# Substitutions in a minibinder against a Tir chaperone family protein

The site on this Tir chaperone family protein, from unclassified Verrucomicrobiota, combines a strand edge, nonpolar patches and many carboxylates. A binder has to cover the nonpolar surface while accommodating polar groups that would otherwise face water.

Target: MSVENYKQLLSELGQAVGLPDLAPDKDNYCCLGFDDKIITHLQYSDANEVLMLFAQLGVIDEDKVNDIYPRLLKANLFWQGTGGATIGVDDETREVLISYQTPMQFMDFPKFQELLEGFINTAELWINTLEAVQHGEGVTLNTKKAAKSTPSSGKEFPGIRA

Starting 68-residue minibinder: MAKRKVSKSSKSSLSGKGKKRTIYIIYFDGPPYAEEPNEDDIRYRAKSLGISEEEAARLVEEYRRRRQ

The two are predicted to dock like this:
Amino acid sequence: MSVENYKQLLSELGQAVGLPDLAPDKDNYCCLGFDDKIITHLQYSDANEVLMLFAQLGVIDEDKVNDIYPRLLKANLFWQGTGGATIGVDDETREVLISYQTPMQFMDFPKFQELLEGFINTAELWINTLEAVQHGEGVTLNTKKAAKSTPSSGKEFPGIRA
Amino acid sequence: MAKRKVSKSSKSSLSGKGKKRTIYIIYFDGPPYAEEPNEDDIRYRAKSLGISEEEAARLVEEYRRRRQ
């Protein structure tokens, strides 16, 4: 049923991207790496017939929490910075994770491809942004320079230059 | 982490139209388990939309376990 559709879609994905051995394990789990940077976990839940995607975006230094956590909350507001996913933090480790859940009962392959690609693109942007903030791109809050950072972007993903 | 097995890489676009990426499968190094110790029934049966604290905790614990 839904798990068979998940397995079929994963097999189709493997064929499409040149990884013919792509298949879930006995726990309906698999893990994909992208560009030696993005590690994405795919966990299927049979009881709820949903696929959970999740990826670690980074670990927040304690002294950056006050700068970063409000940005994460803003990104979650109506999913404006997450593309439909949710960003959270692990309170023991300060690891930041992005997650997305989707029913698999009526998922088709083109939608599956686009979902995964959008998730990976979003994860990449956030990984880059969190790295930049933590490497001391802490802008000097000199009033002149802080005021000139952007003219009027209604939506901003930190870490622009892909 | 450093000792994880990975598949042969492939360079491809996930959607066929988007950015090409180097893509590979990551296999977790796990000890061979006896055939019984499996938390599949508990870990993966409930909806995880943050409604249940127990569900969220299980996903976090599973994530921690798999990234080891």
């Amino acid at each position: 049923m839904s798990v068979e559709n998940y397995k079929q879609l994963l097999s189709e994905l493997g064929q499409a991207v040149g990884l013919p051995d792509l298949a879930p394990d006995k726990d309906n789990y698999c893990c994909l790496g992208f560009d030696d940077k993005i590690i994405t976990h795919l966990q299927y839940s049979d009881a709820n017939e949903v696929l959970m995607l999740f990826a670690q975006l980074g670990v927040i230094d304690e002294d950056k929490v006050n700068d970063i956590y409000p940005r994460l909350l803003k990104a979650n507001l109506f999913w404006q910075g997450t593309g439909g996913a949710t960003i959270g933090v692990d309170d023991e480790t300060r690891e930041v994770l992005i997650s997305y859940q989707t029913p698999m009962q009526f998922m088709d392959f083109p939608k599956f491809q686009e979902l995964l690609e959008g998730f990976i693109n979003t994860a990449e942007l956030w990984i880059n942004t969190l790295e930049a903030v933590q490497h001391g791109e802490g802008v000097t809050l000199n009033t002149k320079k802080a005021a000139k950072s952007t003219p009027s972007s209604g939506k901003e993903f930190p870490g622009i230059r892909a | 982490m450093a000792k994880r097995k990975v598949s042969k890489s492939s360079k491809s676009s996930l959607s066929g139209k988007g950015k090409k990426r180097t893509i590979y499968i990551i296999y977790f190094d796990g000890p061979p388990y006896a055939e019984e110790p499996n938390e599949d029934d508990i870990r993966y049966r409930a909806k995880s939309l943050g409604i249940s604290e127990e569900e969220a905790a299980r996903l976090v614990e599973e994530y921690r376990r798999r990234r080891q």

All structures are computed, and each binding outcome is a prediction drawn from a modeled interface, not a measurement.

Initially, the binder's second strand pairs with the target backbone at Gly33 and Asp35. The preceding loop lies against the target helix bearing Glu117, and the binder's second helix covers the sheet around target Phe54. Each design is compared with its parent, the best design so far.

## The paired strand and neighboring loop

With I23M and V60L, predicted binding is essentially unchanged, and the parent stays. Binder Ile23 rests against target Val17, Leu19 and Phe34; methionine loses Leu19 in a shifted pose. Position 60, in the second helix, makes no lasting contact either way.

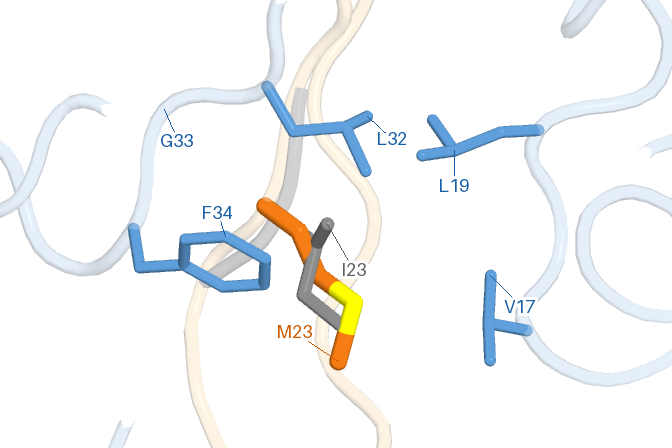
I23M near target Val17, Leu19 and Phe34, with the old side chain gray, the new one orange and target residues blue. The close-ups each come from a single predicted structure, whose polar contacts are dashed; some don't hold up in repeat predictions, and the text doesn't count them.

Y24D with Y63W reduces predicted binding. In the parent, Tyr24 hydrogen-bonds to target Asp36, and Tyr63 covers target His41, Phe54 and Leu97. The variant cannot be placed reliably, so charge repulsion at the strand and crowding at the helix are only possible explanations.

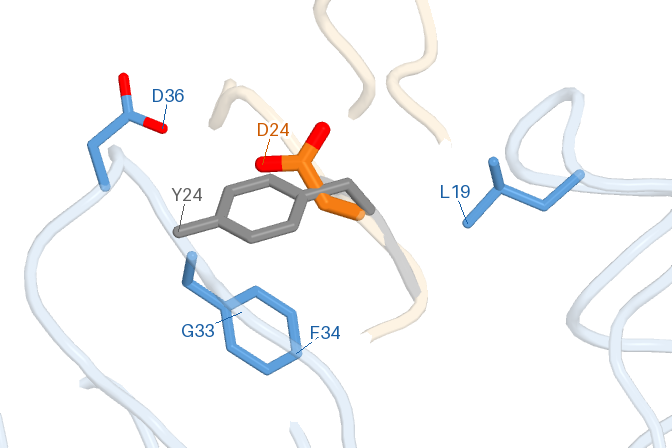
Y24D beside target Gly33, Phe34 and Asp36.

T22K and S48M improve predicted binding, and both are carried forward. Binder Lys22 keeps the backbone bonds to target Asp35 and adds a salt bridge to Asp36. In the binder's first helix, Met48 reaches target Phe54, where serine had no stable contact. The pose shifts, and either new interaction could contribute.

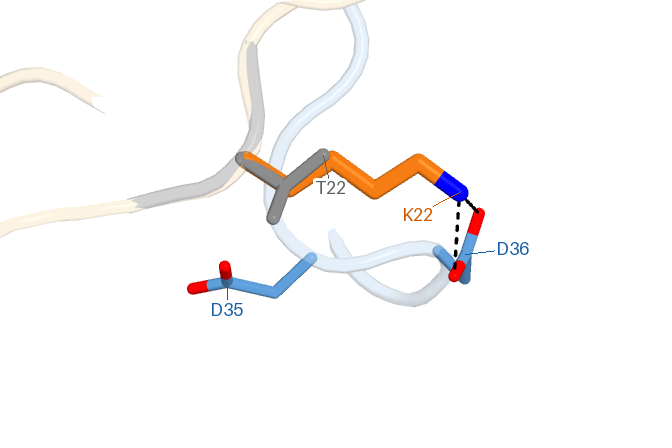
T22K beside target Asp35 and Asp36.

Predicted binding is greatly reduced by L14N with M48V, which yield no dependable pose. Binder Leu14 normally nestles among target Phe34, Leu116, Glu117 and Ile120. A polar amide probably suits this largely nonpolar patch poorly, while the shorter valine may fall short of target Phe54.

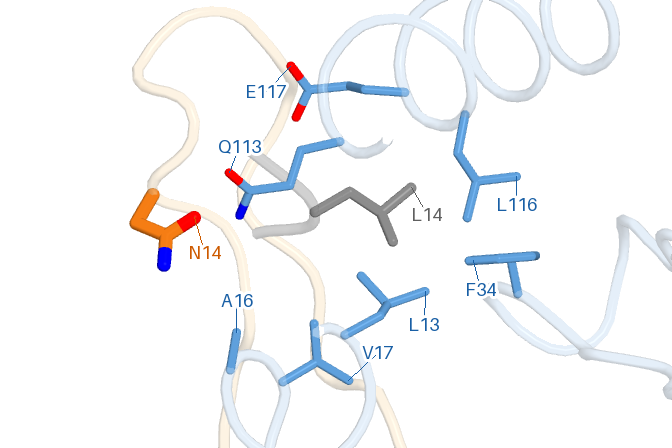
L14N laid onto the parent's pose, near target Phe34, Leu116 and Glu117.

## The sheet around target His41

The combination A34S, P37F and D41V leaves predicted binding unchanged and is not kept. Neither loop position, 34 or 37, engages the target steadily. In the first helix, binder Val41 gains target His41, and Arg45 reaches target Gln43 and Phe54, without evident net benefit.

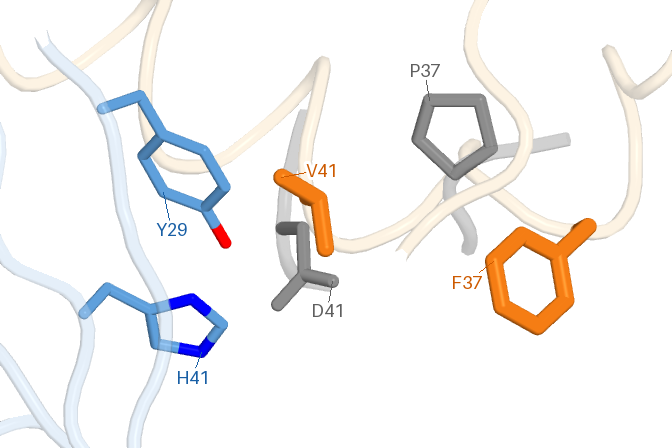
D41V and P37F near target Tyr29 and His41, with the old binder laid onto the new pose.

For N38G with Y44I, predicted binding is again unchanged, and the parent stays. Binder position 38 remains free of the target, while Ile44 loses the tyrosine's contact with target His41. That contact appears dispensable in this parent.

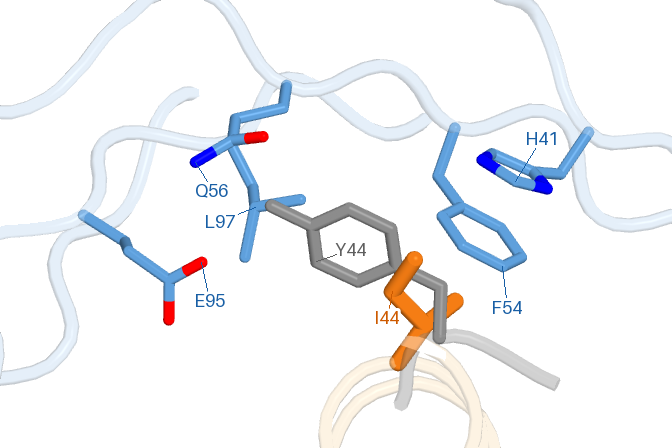
Y44I with target His41, Phe54, Glu95 and Leu97.

## The acidic rim and strand edge

S13P and S15L together reduce predicted binding. Both binder loop serines hydrogen-bond to target Glu117. Proline merely grazes target Val17, and leucine lies against target Gln113, Glu114 and Glu117 without those bonds. Nonpolar contact seems a poor exchange for hydroxyls beside a carboxylate.

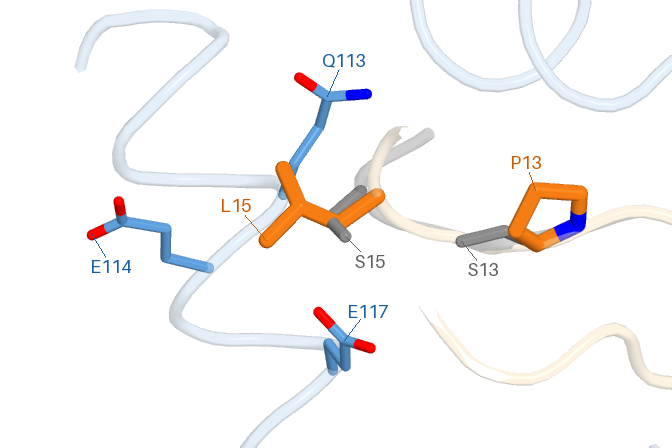
S13P and S15L near target Gln113, Glu114 and Glu117.

Pairing S13D with K22A greatly reduces predicted binding. Binder Asp13 puts a negative charge beside target Glu117 in place of a hydrogen bond. Ala22 preserves the backbone pairing but gives up the salt bridge to target Asp36. Both plausibly worsen the charge match, in unknown proportions.

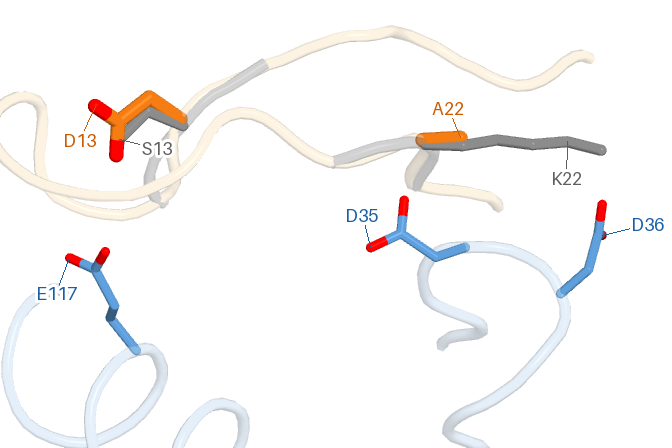
K22A and S13D with target Asp35, Asp36 and Glu117.

In the design carrying Y24R and R45Y, predicted binding is reduced. Binder Arg24 forms a salt bridge with target Asp36, but loses the ring's packing against Gly33 and Phe34 and its bond to the Asp36 backbone. Binder position 45 has no steady partner before or after. An added charge pair may not repay the loss of the ring.

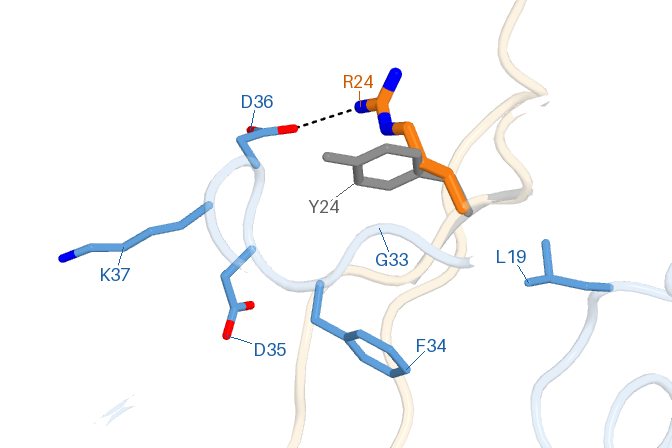
Y24R near target Gly33, Phe34 and Asp36.

I23T with Y44E sharply reduces predicted binding, and no trustworthy pose emerges. Threonine would bring a hydroxyl to the nonpolar cluster of target Val17, Leu19 and Phe34. Glutamate replaces the ring that touched target His41 and adds negative charge near an acidic surface. Either could be responsible.

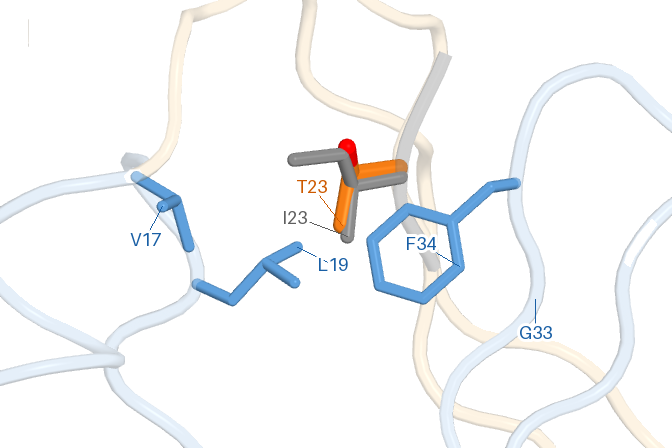
I23T among target Val17, Leu19 and Phe34.

Predicted binding is reduced with I23L and R45I. Binder Leu23 holds target Val17 and Phe34 but loses Leu19, while position 45 stays out of steady contact. Methionine lost the same contact without penalty, so this alone does not explain the result. The pose also shifts, and binder Ser15 loses its backbone bond to target Glu117.

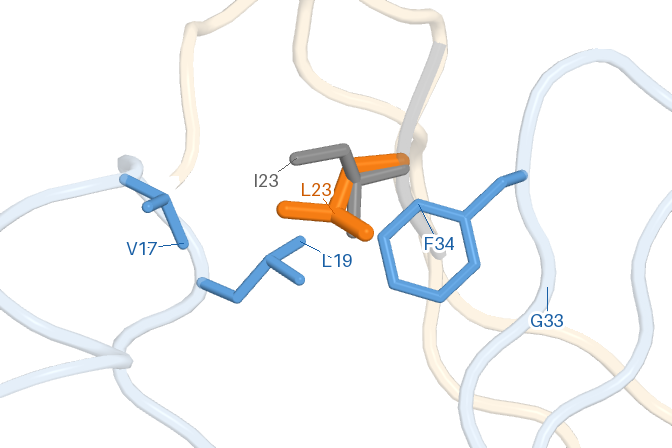
I23L among target Val17, Leu19 and Phe34.

Combining S15L with K22H reduces predicted binding. Binder His22, probably mostly uncharged, makes no salt bridge to target Asp36. In the loop, positions 13 and 15 lose their hydrogen bonds to target Glu117, and Leu14 leaves target Ile120. The cost may be spread over both regions.

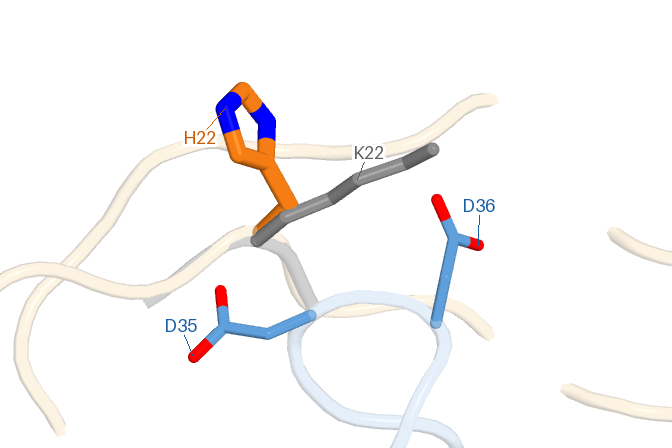
K22H beside target Asp35 and Asp36.

## The paired strand and its flanks

K8L and F28M give reduced predicted binding. Binder position 8 loses a glancing contact with target Leu19, and Met28 trades target Tyr29 for Cys31 and His41. As the pose shifts, binder Ser10 detaches from target Val17, Gly18 and Leu19. New contacts, including binder Pro31 against target Tyr29, apparently do not compensate.

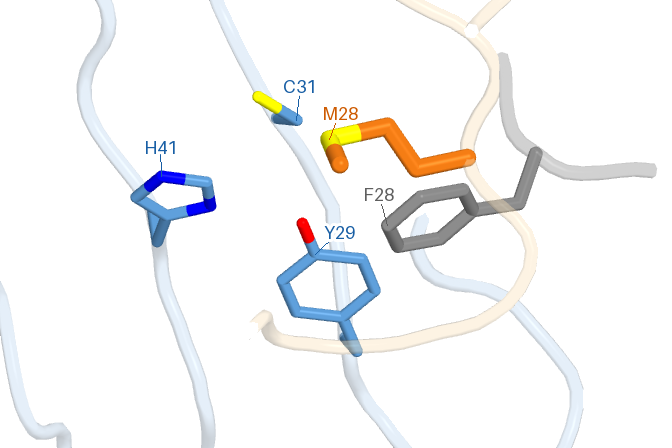
F28M with target Tyr29, Cys31 and His41.

With S10L, K22R and F28D, predicted binding is reduced. Binder Arg22 retains the salt bridge to target Asp36, though not the lysine's packing. Leu10 cannot make serine's hydrogen bond to the target Val17 backbone, and Asp28 only brushes target Tyr29. None of these losses is isolated.

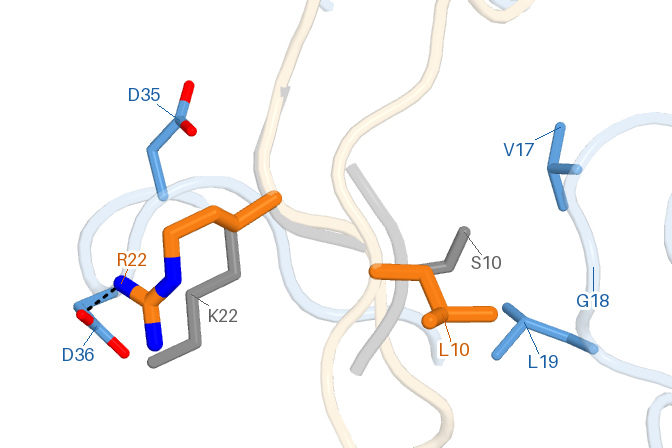
K22R and S10L with target Val17, Leu19, Asp35 and Asp36.

The strand substitutions R21E, K22E and I23L greatly reduce predicted binding and leave the pose uncertain. In the parent, Arg21 forms salt bridges with target Asp35 and Glu124, and Lys22 with target Asp36. Reversing both charges probably turns attraction into repulsion, while Leu23 may disturb the adjacent packing.

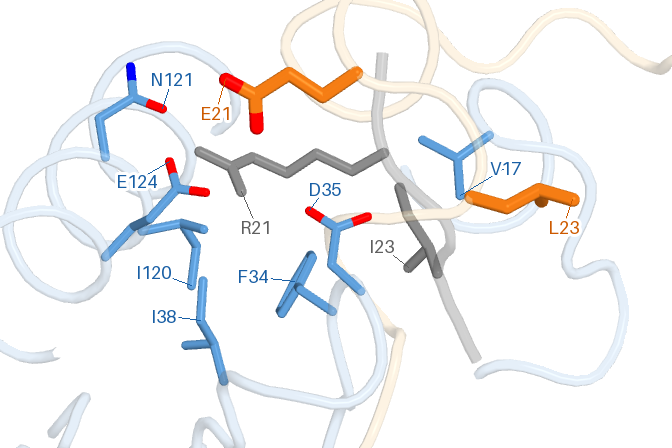
R21E and I23L laid onto the parent's pose, near target Val17, Phe34, Asp35 and Glu124.

A design with K22E, I25L and Y44R shows reduced predicted binding. Binder Glu22 faces the like charge of target Asp36, and Leu25 keeps target Leu22 but loses Leu19 and Asp21. The pose shifts and binder Ser10 disengages. Arg44 gains salt bridges to target Asp90 and Glu92, which seem insufficient to offset these changes.

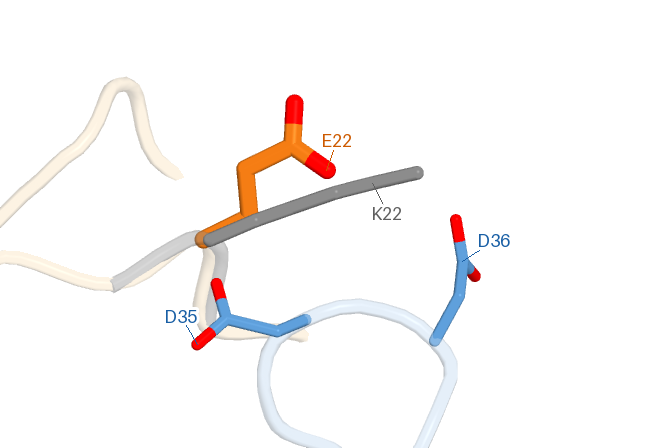
K22E beside target Asp35 and Asp36.

## The sheet face and its acidic borders

F28L, P37F and D40R improve predicted binding, making this design the parent. Binder Leu28 maintains contact with target Tyr29, Phe37 has no steady partner, and Arg40 forms a new salt bridge with target Glu95. Binder Tyr44 also gains a hydrogen bond to target Asp90. The charge reversal is a plausible cause, but it is not tested alone.

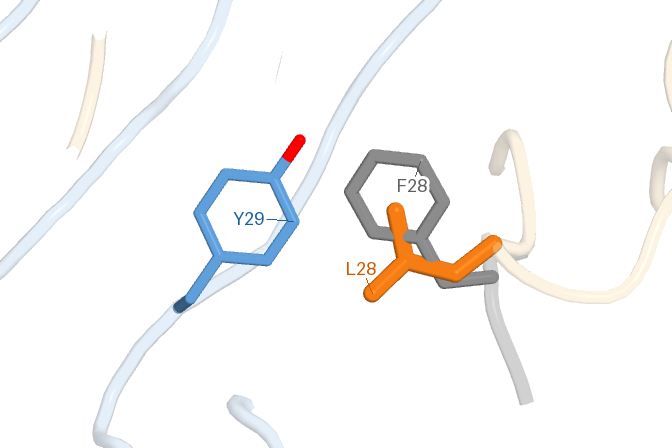
F28L beside target Tyr29.

Predicted binding is greatly reduced by Y24E with Y44I. Binder Glu24 keeps its backbone pairing but loses target Phe34 and sits near the negative Asp36. Ile44 gives up hydrogen bonds to target Asp90 and Glu95, and binder Arg45 leaves target Gln43 and Phe54. Repulsion at position 24 would agree with the earlier Y24D result.

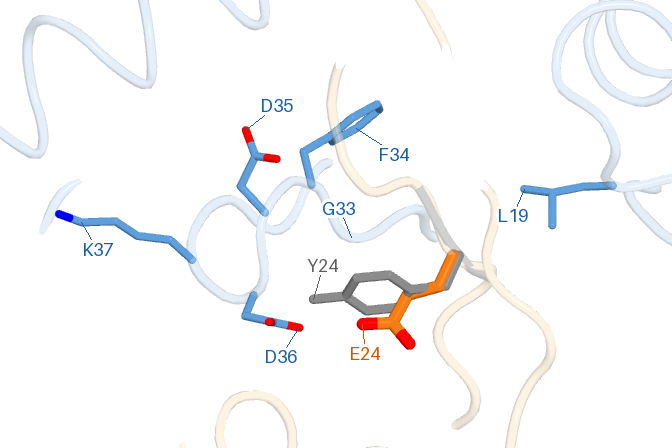
Y24E near target Gly33, Phe34 and Asp36.

Y44I with I51L improves predicted binding, and both are retained. Binder Ile44 exchanges the tyrosine's hydrogen bonds for a fit against target Phe54, Gln56, Glu95 and Leu97. Loop position 51 makes no lasting contact before or after, so the contacts do not fully explain the gain. Because Y44I also appears in the preceding design, Y24E is the likelier source of that large reduction.

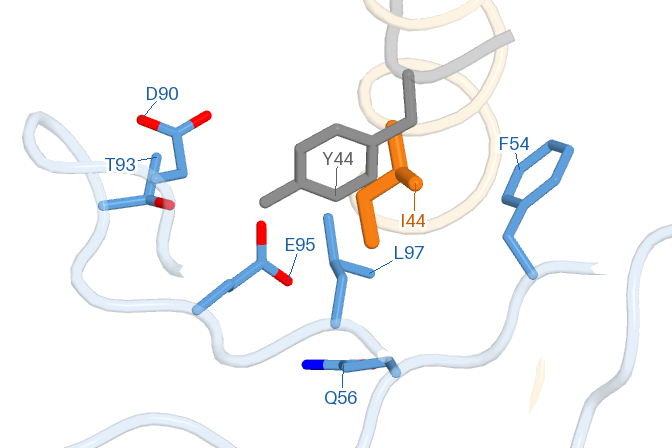
Y44I among target Phe54, Gln56, Asp90, Glu95 and Leu97.

## The whole interface

The best design carries T22K, F28L, P37F, D40R, Y44I, S48M and I51L, and its predicted binding is greatly improved over the start. In its confidently modeled interface, the first helix covers the target sheet that the second helix originally occupied, and binder Phe37 now touches target Cys31 and Ile39.

Final design: MAKRKVSKSSKSSLSGKGKKRKIYIIYLDGPPYAEEFNERDIRIRAKMLGLSEEEAARLVEEYRRRRQ

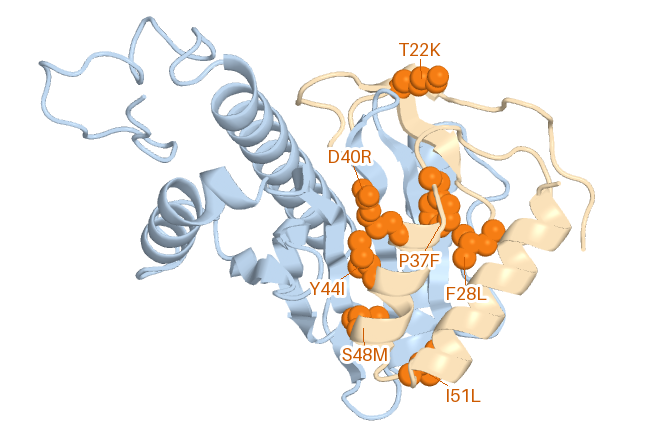
The final complex, with the target pale blue, the binder pale orange and side chains that differ from the start shown as orange spheres.

The predictions favor a binder that pairs its backbone with target Cys31, Gly33 and Asp35 and covers the neighboring nonpolar surface with Leu14, Ile23, Ile25 and Ile26. Tyrosine is preferred at binder position 24, and small hydrogen-bonding side chains at 10, 13 and 15. Nonpolar residues at binder positions 44 and 48 suit the patch around target Phe54, although the value of Ile44 depends on context.

They also favor positive charges facing the target's carboxylates: binder Arg21 toward Asp35 and Glu124, Lys22 toward Asp36, and Arg40 toward Glu95. They disfavor acidic residues at binder positions 13, 21, 22 and 24, polar residues at 14 and 23, and salt bridges gained at the expense of existing packing. Since every design changes several residues, each of these preferences remains an inference.